# Fitting a nanobody to a Polynucleobacter transcriptional regulator

The target, a transcriptional regulator from Polynucleobacter (possibly just one domain of it): MKLEFIGPASLLENGNVAFPALLDAKPMQCVFSFEALQDLDADGVEKDSLRLFQNHQLKLLSIAENKILAGHAVDGAVHVFSHDLVLD

The starting binder, a 120-residue nanobody: QVQLQESGGGLVQPGGSLRLSCTASESILILNSMGWYRQISGKERELVARINIADGSTDYSDSVKGRFTITRDNTKNTVYLQMNSLKRGDTAVYYCNARKRVRSWMLGIWGQGTQVTVSS

Predicted structure:
């Protein structure tokens, strides 16, 4: 299984962020919910979803990787929600 | 995380030359490759030139071979794209791209782009 996180991140109209990837050379979208992005902002001051994503990019992509490996992709997309940010 | 900053874009006449620069915020020696893609209006991003950081090998799209040259300066964490014999069809936004292995996967890193316009 070969996973490549291609990028760049893009802002969707609903405040979610999409990040294009390839899984075994097939297109996949990683979608990060606005609520999950807001939950990562410890100070609660950043409103730009793209900046929030960029500040936590490696963590968020690692969560997306884990969901993909667990078989949670649906219709060529994996979705990362607030509940996926469970504290270790 | 690595950030990429492009510079050197602008307006040039057909047959002219430009040199693009892309500087990484960290040593480029940690990267697998650096290179340039371009987006012609209404089209998807396409590879222009890439350099493998480990062995220095280069890859060019057929449309730019012989006219464009990618080089690097490891001490300045910078790659350059020398663009000669520019044509109107080279008009595009040029994006710096780097690829870095992170754990078990490859991560693409992108600059914000620099406009190149070839017009008389």

The site had two parts. One was an extended stretch near the target's N-terminus, with L3, E4 and F5 in a strand, I6, G7 and P8 in the following loop, and F19 in a strand close by. The other was a helical surface running from Q54 to N66, where the hydrophobic L58 and L61 sat among polar residues such as Q57, S62 and E65.

Every structure and outcome here was predicted by computation, with nothing measured at the bench. In each round, a script mutated the best nanobody so far, called the baseline, and the variant was compared with it. Residues are numbered sequentially along each chain, without an antibody numbering scheme.

## The CDR3 loop

Round 1 made W105A in CDR3, the nanobody's third binding loop, and scored below the starting design. Neither version had a reliably predicted position on the target, so there were no contacts to explain the drop. The starting design remained the baseline.

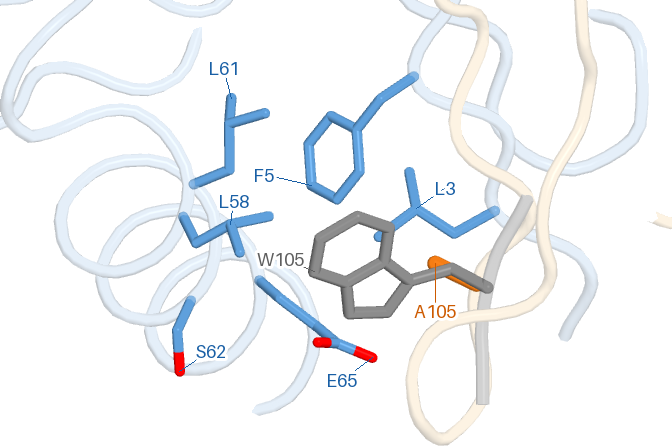
W105A near target L3, F5, L61 and E65, with the old side chain in gray, the new one in orange and target residues in blue. Throughout, dashed lines are the polar contacts of just the one model drawn; the discussion ignores those that don't recur across predictions.

Round 2 combined W105A with L107A and G108M, and it scored above the baseline. The nanobody now had a defined placement. Its A105 rested against target L3 and F5 and made a backbone hydrogen bond to target E65, while A107 also touched F5. M108 lay against target I6, paired its backbone with that of F5, and made another backbone hydrogen bond to target Q57.

Two smaller side chains may have let the loop get close enough to pair with the target's strand, with methionine adding a hydrophobic contact. This round alone could not divide the credit, though W105A by itself had not been enough. All three mutations were carried forward.

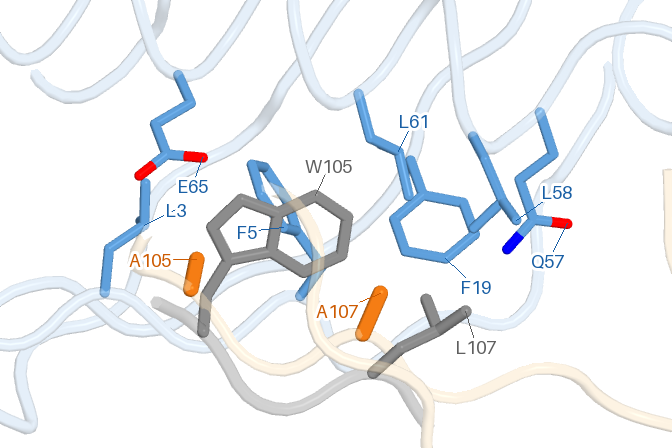
W105A and L107A among target L3, F5, F19, L58 and L61.

In round 3, R103S scored about level with the baseline and was not kept. The nanobody's arginine had hydrogen-bonded to target N66, whereas serine only grazed target E65. That bond apparently contributed little, as is common for polar contacts that compete with water.

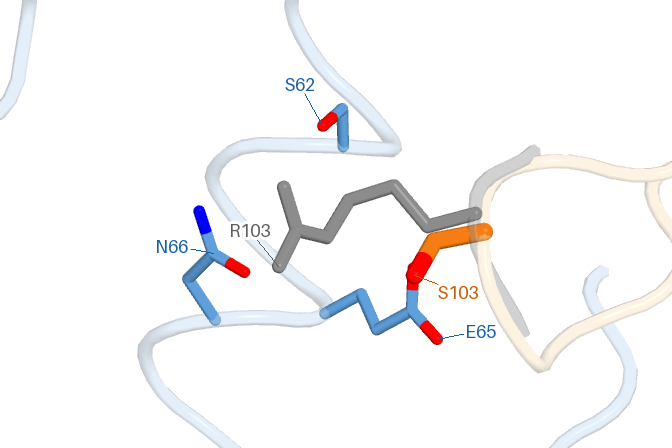
R103S beside target S62, E65 and N66.

Round 4 brought K100W, R103H and A107F together and landed far below the baseline. In the baseline, K100 had leaned on target L58, R103 had reached N66, and A107 had sat against F5. The variant could no longer be placed with confidence. Three new rings could easily have crowded the interface, but no single one could be blamed.

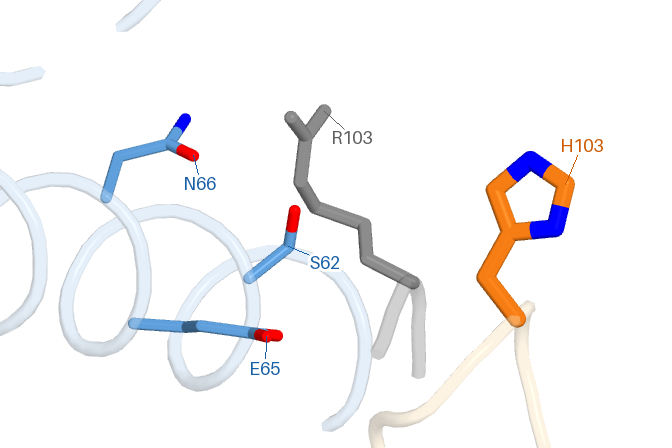
R103H laid onto the earlier design's pose, near target S62, E65 and N66.

## Side chains around target F5

A105F, in round 5, scored far below the baseline. Alanine had fitted against target L3 and F5 while its backbone bonded to E65, and with phenylalanine the docking became uncertain. An aromatic ring often suits hydrophobic neighbors, but this spot between strand and helix probably had too little room for one.

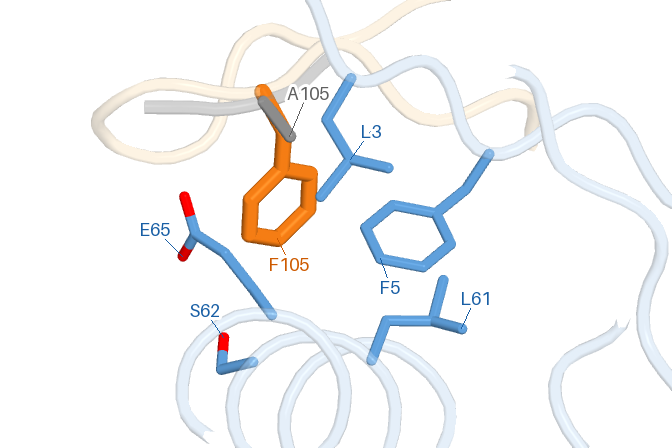
A105F with target L3, F5, L61, S62 and E65.

Round 6 tried A107G, which also fell far below the baseline. Glycine removed the methyl group that had touched target F5, and no dependable arrangement remained. Glycine also gives a backbone more freedom, so the loop may have lost both a small contact and some of its shape.

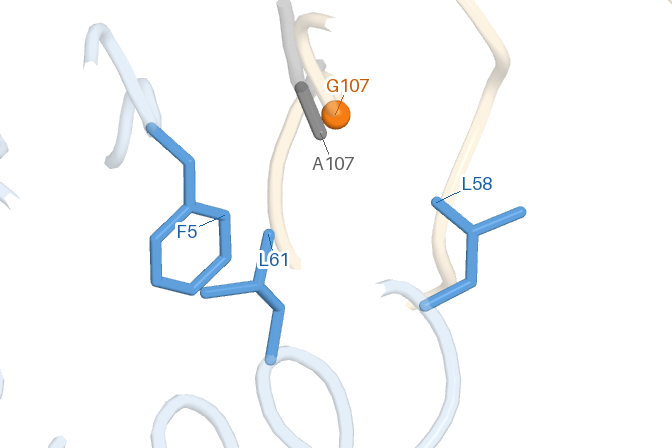
A107G overlaid on the earlier design's pose, with target F5, L58 and L61.

With A105I in round 7, the score was far below the baseline again. Alanine's contacts with target L3, F5 and E65 gave way to an unresolved placement. Isoleucine is smaller than phenylalanine but branches right next to the backbone, and even that much bulk seemed too much here.

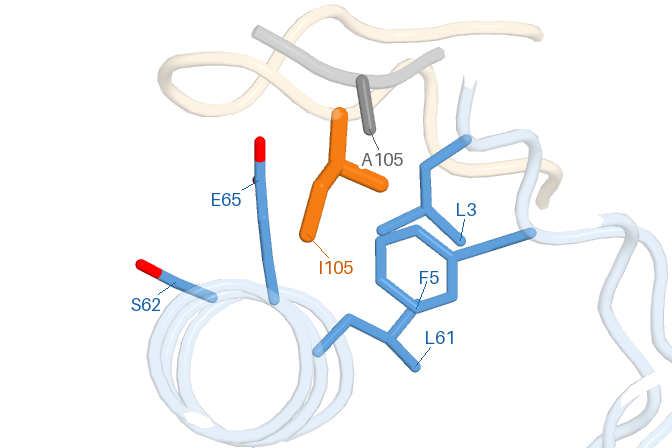
A105I set onto the earlier design's pose, among target L3, F5, L61, S62 and E65.

Round 8 introduced M108E and scored far below the baseline. M108 had covered target I6 and made backbone bonds to F5 and Q57, but the glutamate variant found no settled position. Glutamate has a similar reach and could make the same backbone bonds, so the likely trouble was a charge where a nonpolar side chain had met I6.

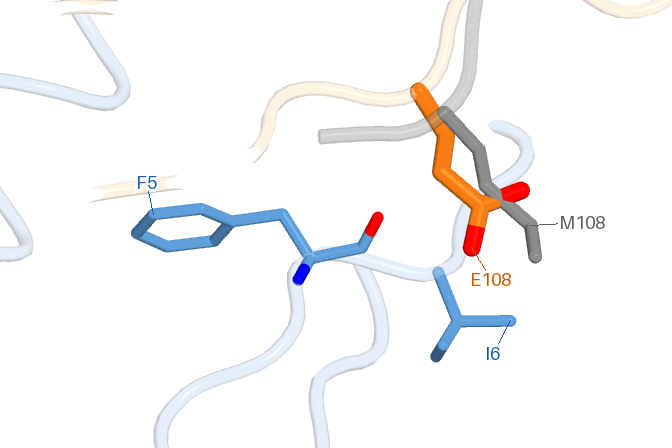
M108E placed on the earlier design's pose, next to target F5 and I6.

Round 9 joined N52R in CDR2 with K100R and A105F, and the trio came in far below the baseline. The nanobody's N52 had made no consistent contact, K100 had touched target L58, and A105 had met L3, F5 and E65. Afterward the placement was unreliable. A105F had done as much on its own, so all this showed about the arginines was that they did not rescue it.

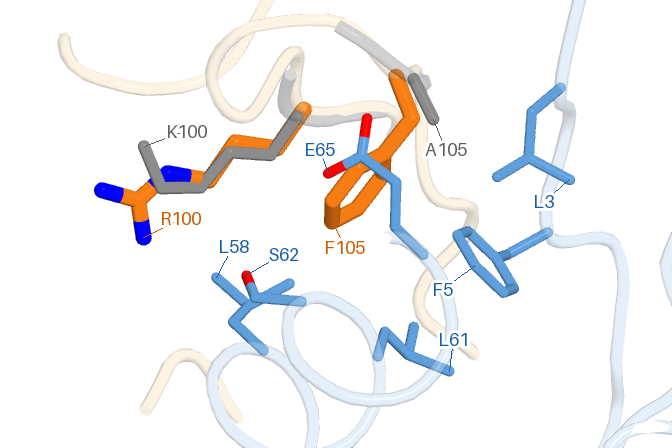
A105F and K100R with target L3, F5, L58, L61 and E65.

## Along the helix and the strand

V102D scored far below the baseline in round 10. The nanobody's valine had rested on target S62, and with aspartate there was no clear docking. Target L58, L61 and E65 were all nearby, so a negative charge would plausibly have been caught between hydrophobic side chains and another acid.

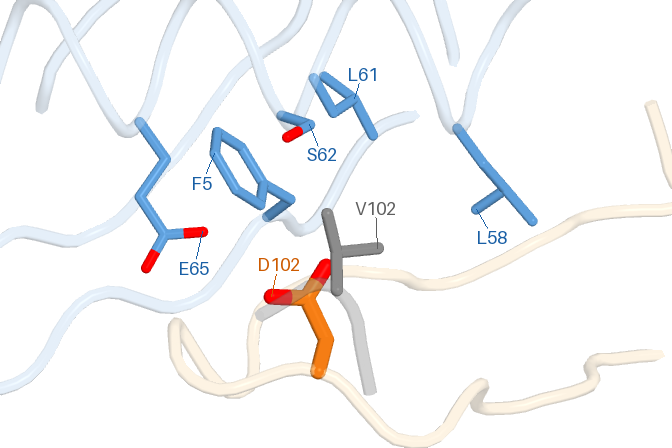
V102D modelled on the earlier design's pose, near target F5, L58, L61, S62 and E65.

Round 11 restored the original glycine with M108G, and the result was far below the baseline. The contact with target I6 and the backbone bonds to F5 and Q57 disappeared along with any trustworthy placement. This isolated one mutation from round 2 and showed that the methionine mattered. Together with M108E, it suggested that the position needed a substantial nonpolar side chain.

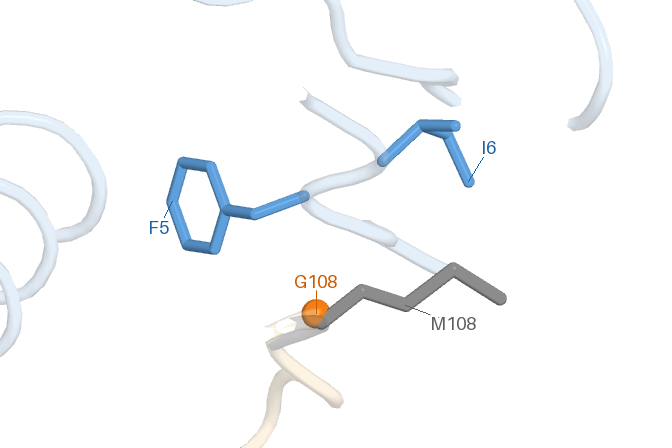
M108G beside target F5 and I6.

In round 12, A105G left the design far below the baseline. Without the methyl group that had met target L3 and F5, the nanobody had no well-defined position. Larger residues had also fared badly, so alanine seemed to fill a small space while keeping the backbone steadier than glycine could.

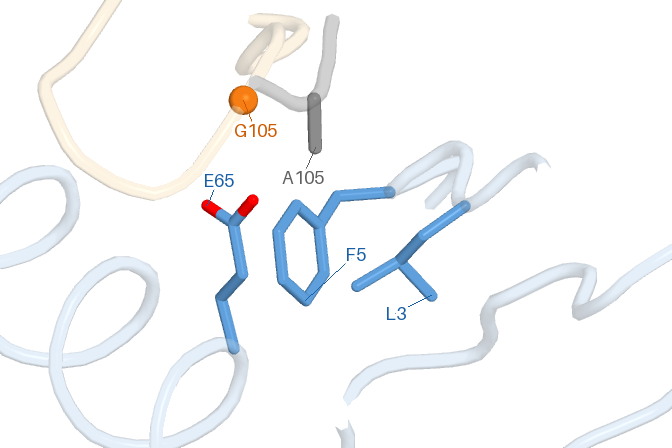
A107's neighbor in the loop, shown as A105G on the earlier design's pose, with target L3, F5 and E65.

Round 13 put back the original leucine with A107L and scored below the baseline. Alanine had lain against target F5, while the leucine variant could not be docked with any certainty. The drop was milder than with glycine, but alanine beat both, which supported L107A and pointed to another shallow space beside F5.

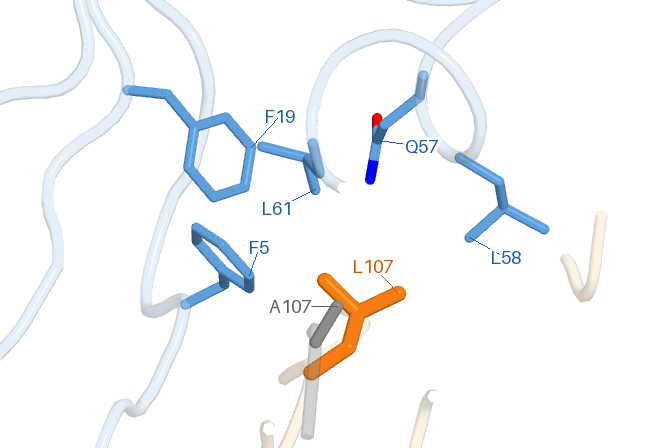
A107L among target F5, F19, Q57, L58 and L61.

M106I, the mutation in round 14, scored far below the baseline. The methionine's only steady contact had been a backbone-to-backbone hydrogen bond with target F5, yet the swap left the placement in doubt. The contacts did not explain this. Branching near the backbone may have disturbed the loop's local shape.

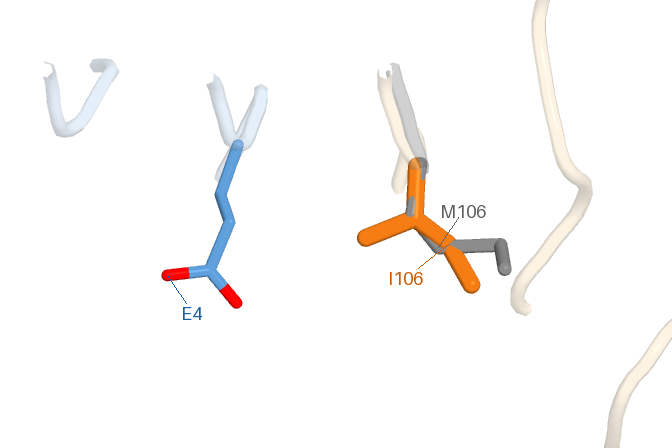
M106I next to target E4.

## The helical face

Round 15 made R103I, which scored far above the baseline. The arginine's hydrogen bond to target N66 was replaced by isoleucine lying against S62 and E65, with a backbone hydrogen bond to E65. Next door, the nanobody's V102 gained contacts with target F5 and L61.

The loop appeared to sit more snugly against the helix. Simply losing arginine was unlikely to be the whole reason, since serine had made no difference. R103I joined the baseline.

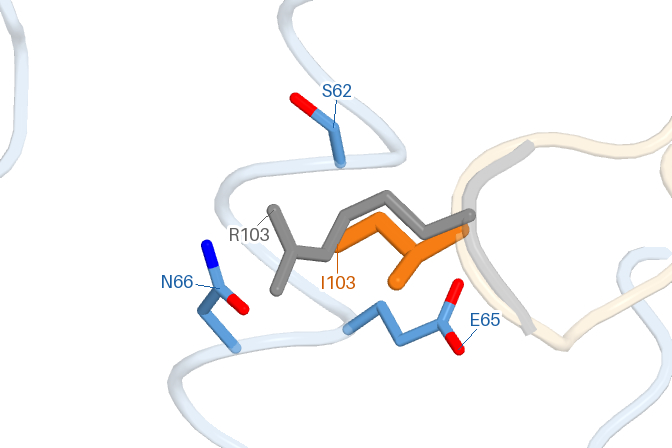
R103I against target S62, E65 and N66.

K100I followed in round 16 and scored above the baseline. Both lysine and isoleucine touched target L58, but isoleucine offered a fully nonpolar side chain, probably a better partner for leucine. Elsewhere, the nanobody's I109 gained a contact with target Q57, and M108 lost its backbone bond to that residue. The mutation was kept.

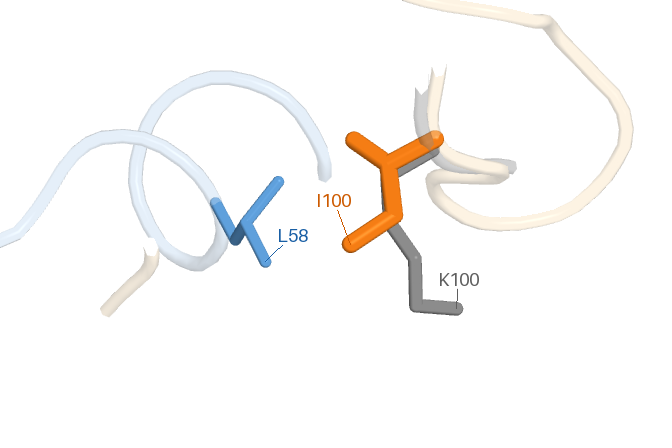
K100I beside target L58.

Round 17 returned to A105F in this newer background, where it scored far below the baseline. This time the complex could be modelled. The ring touched target L3, F5, L61, S62 and E65, and the nanobody's Q1 gained a hydrogen bond to the backbone of target Q54. However, position 105 lost its backbone bond to E65, and V102 lost its contacts with F5, L61 and S62. The ring seemed to gain its contacts by taking the valine's place.

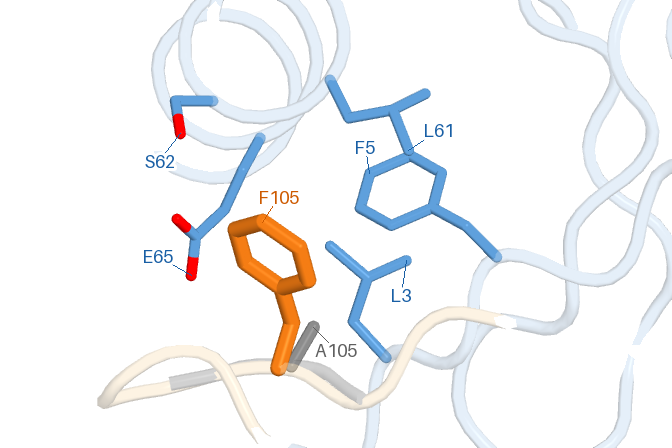
A105F between target L3, F5, L61, S62 and E65.

In round 18, I103G scored about even with the baseline, so isoleucine stayed. Glycine only brushed target E65, giving up the contact with S62 and the backbone bond, and V102 lost touch with target F5.

The contacts did not explain why this cost so little. It meant that the gain in round 15 could not be put down simply to isoleucine's packing. Position 103 may depend on the rest of the loop, which by now included I100.

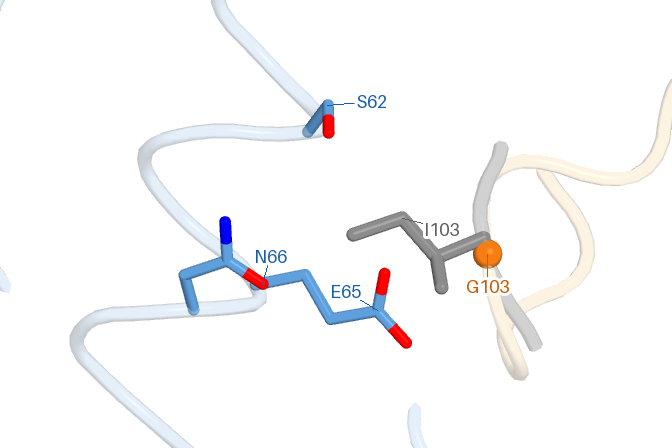
I103G near target S62, E65 and N66.

Round 19 tested V102F and scored far below the baseline. Phenylalanine kept valine's contacts with target F5, L61 and S62 and added L58 and E65. The nanobody's V2 also reached target L58, and M106 made a backbone bond with target L3. But I103 lost its contacts with S62 and E65, including the backbone bond. Since glycine at 103 had shed much the same contacts harmlessly, the likelier problem was a bulky ring shifting the whole loop.

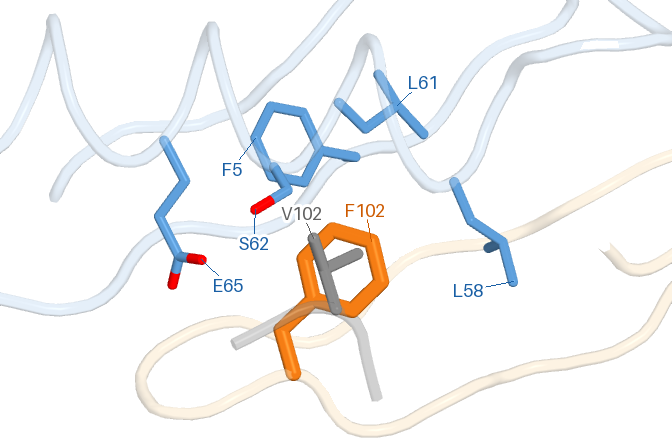
V102F among target F5, L58, L61, S62 and E65.

## What this target wants from a binder

The best design came from round 16 and carried K100I, R103I, W105A, L107A and G108M. It scored far above the starting nanobody and had a confidently predicted interface.

Its sequence: QVQLQESGGGLVQPGGSLRLSCTASESILILNSMGWYRQISGKERELVARINIADGSTDYSDSVKGRFTITRDNTKNTVYLQMNSLKRGDTAVYYCNARIRVISAMAMIWGQGTQVTVSS

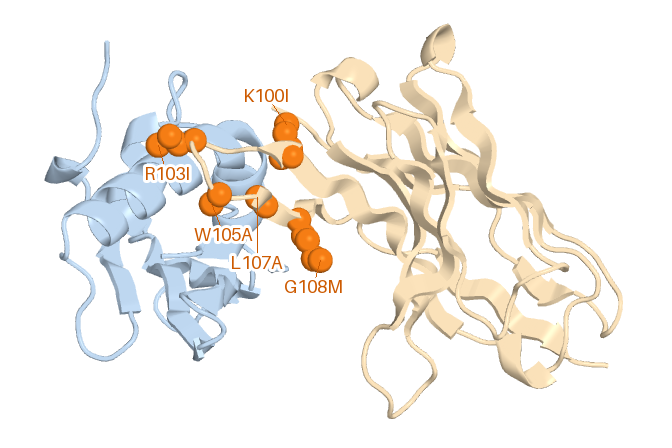
The whole final complex, with the target in pale blue, the nanobody in pale orange and the side chains that differ from the start as orange spheres.

The predictions favored a CDR3 that lay along the target's strand and against its helix. The nanobody's M106 and M108 paired with the backbone of target F5, while I103, S104 and A105 hydrogen-bonded to target E65. Framework residues, which were never varied, completed the edges: Q1 and Q3 met the target between N55 and L58, and R45 and W110 met its loop from I6 to P8.

Around target F5, the favored side chains were compact and nonpolar, with alanine at binder positions 105 and 107 and valine at 102. Methionine was preferred at 108, against target I6, and over isoleucine at 106. Isoleucine beat lysine at 100, against target L58. Position 103 was less demanding, since isoleucine did far better than arginine but glycine later matched it.

The predictions argued against acids at 102 and 108, glycine at 105, 107 and 108, and extra bulk at 102, 105 and 107. Phenylalanine at 102 or 105 touched more of the target and still scored far lower, so the modelled interface favored side chains that fitted their space without displacing the rest of the loop.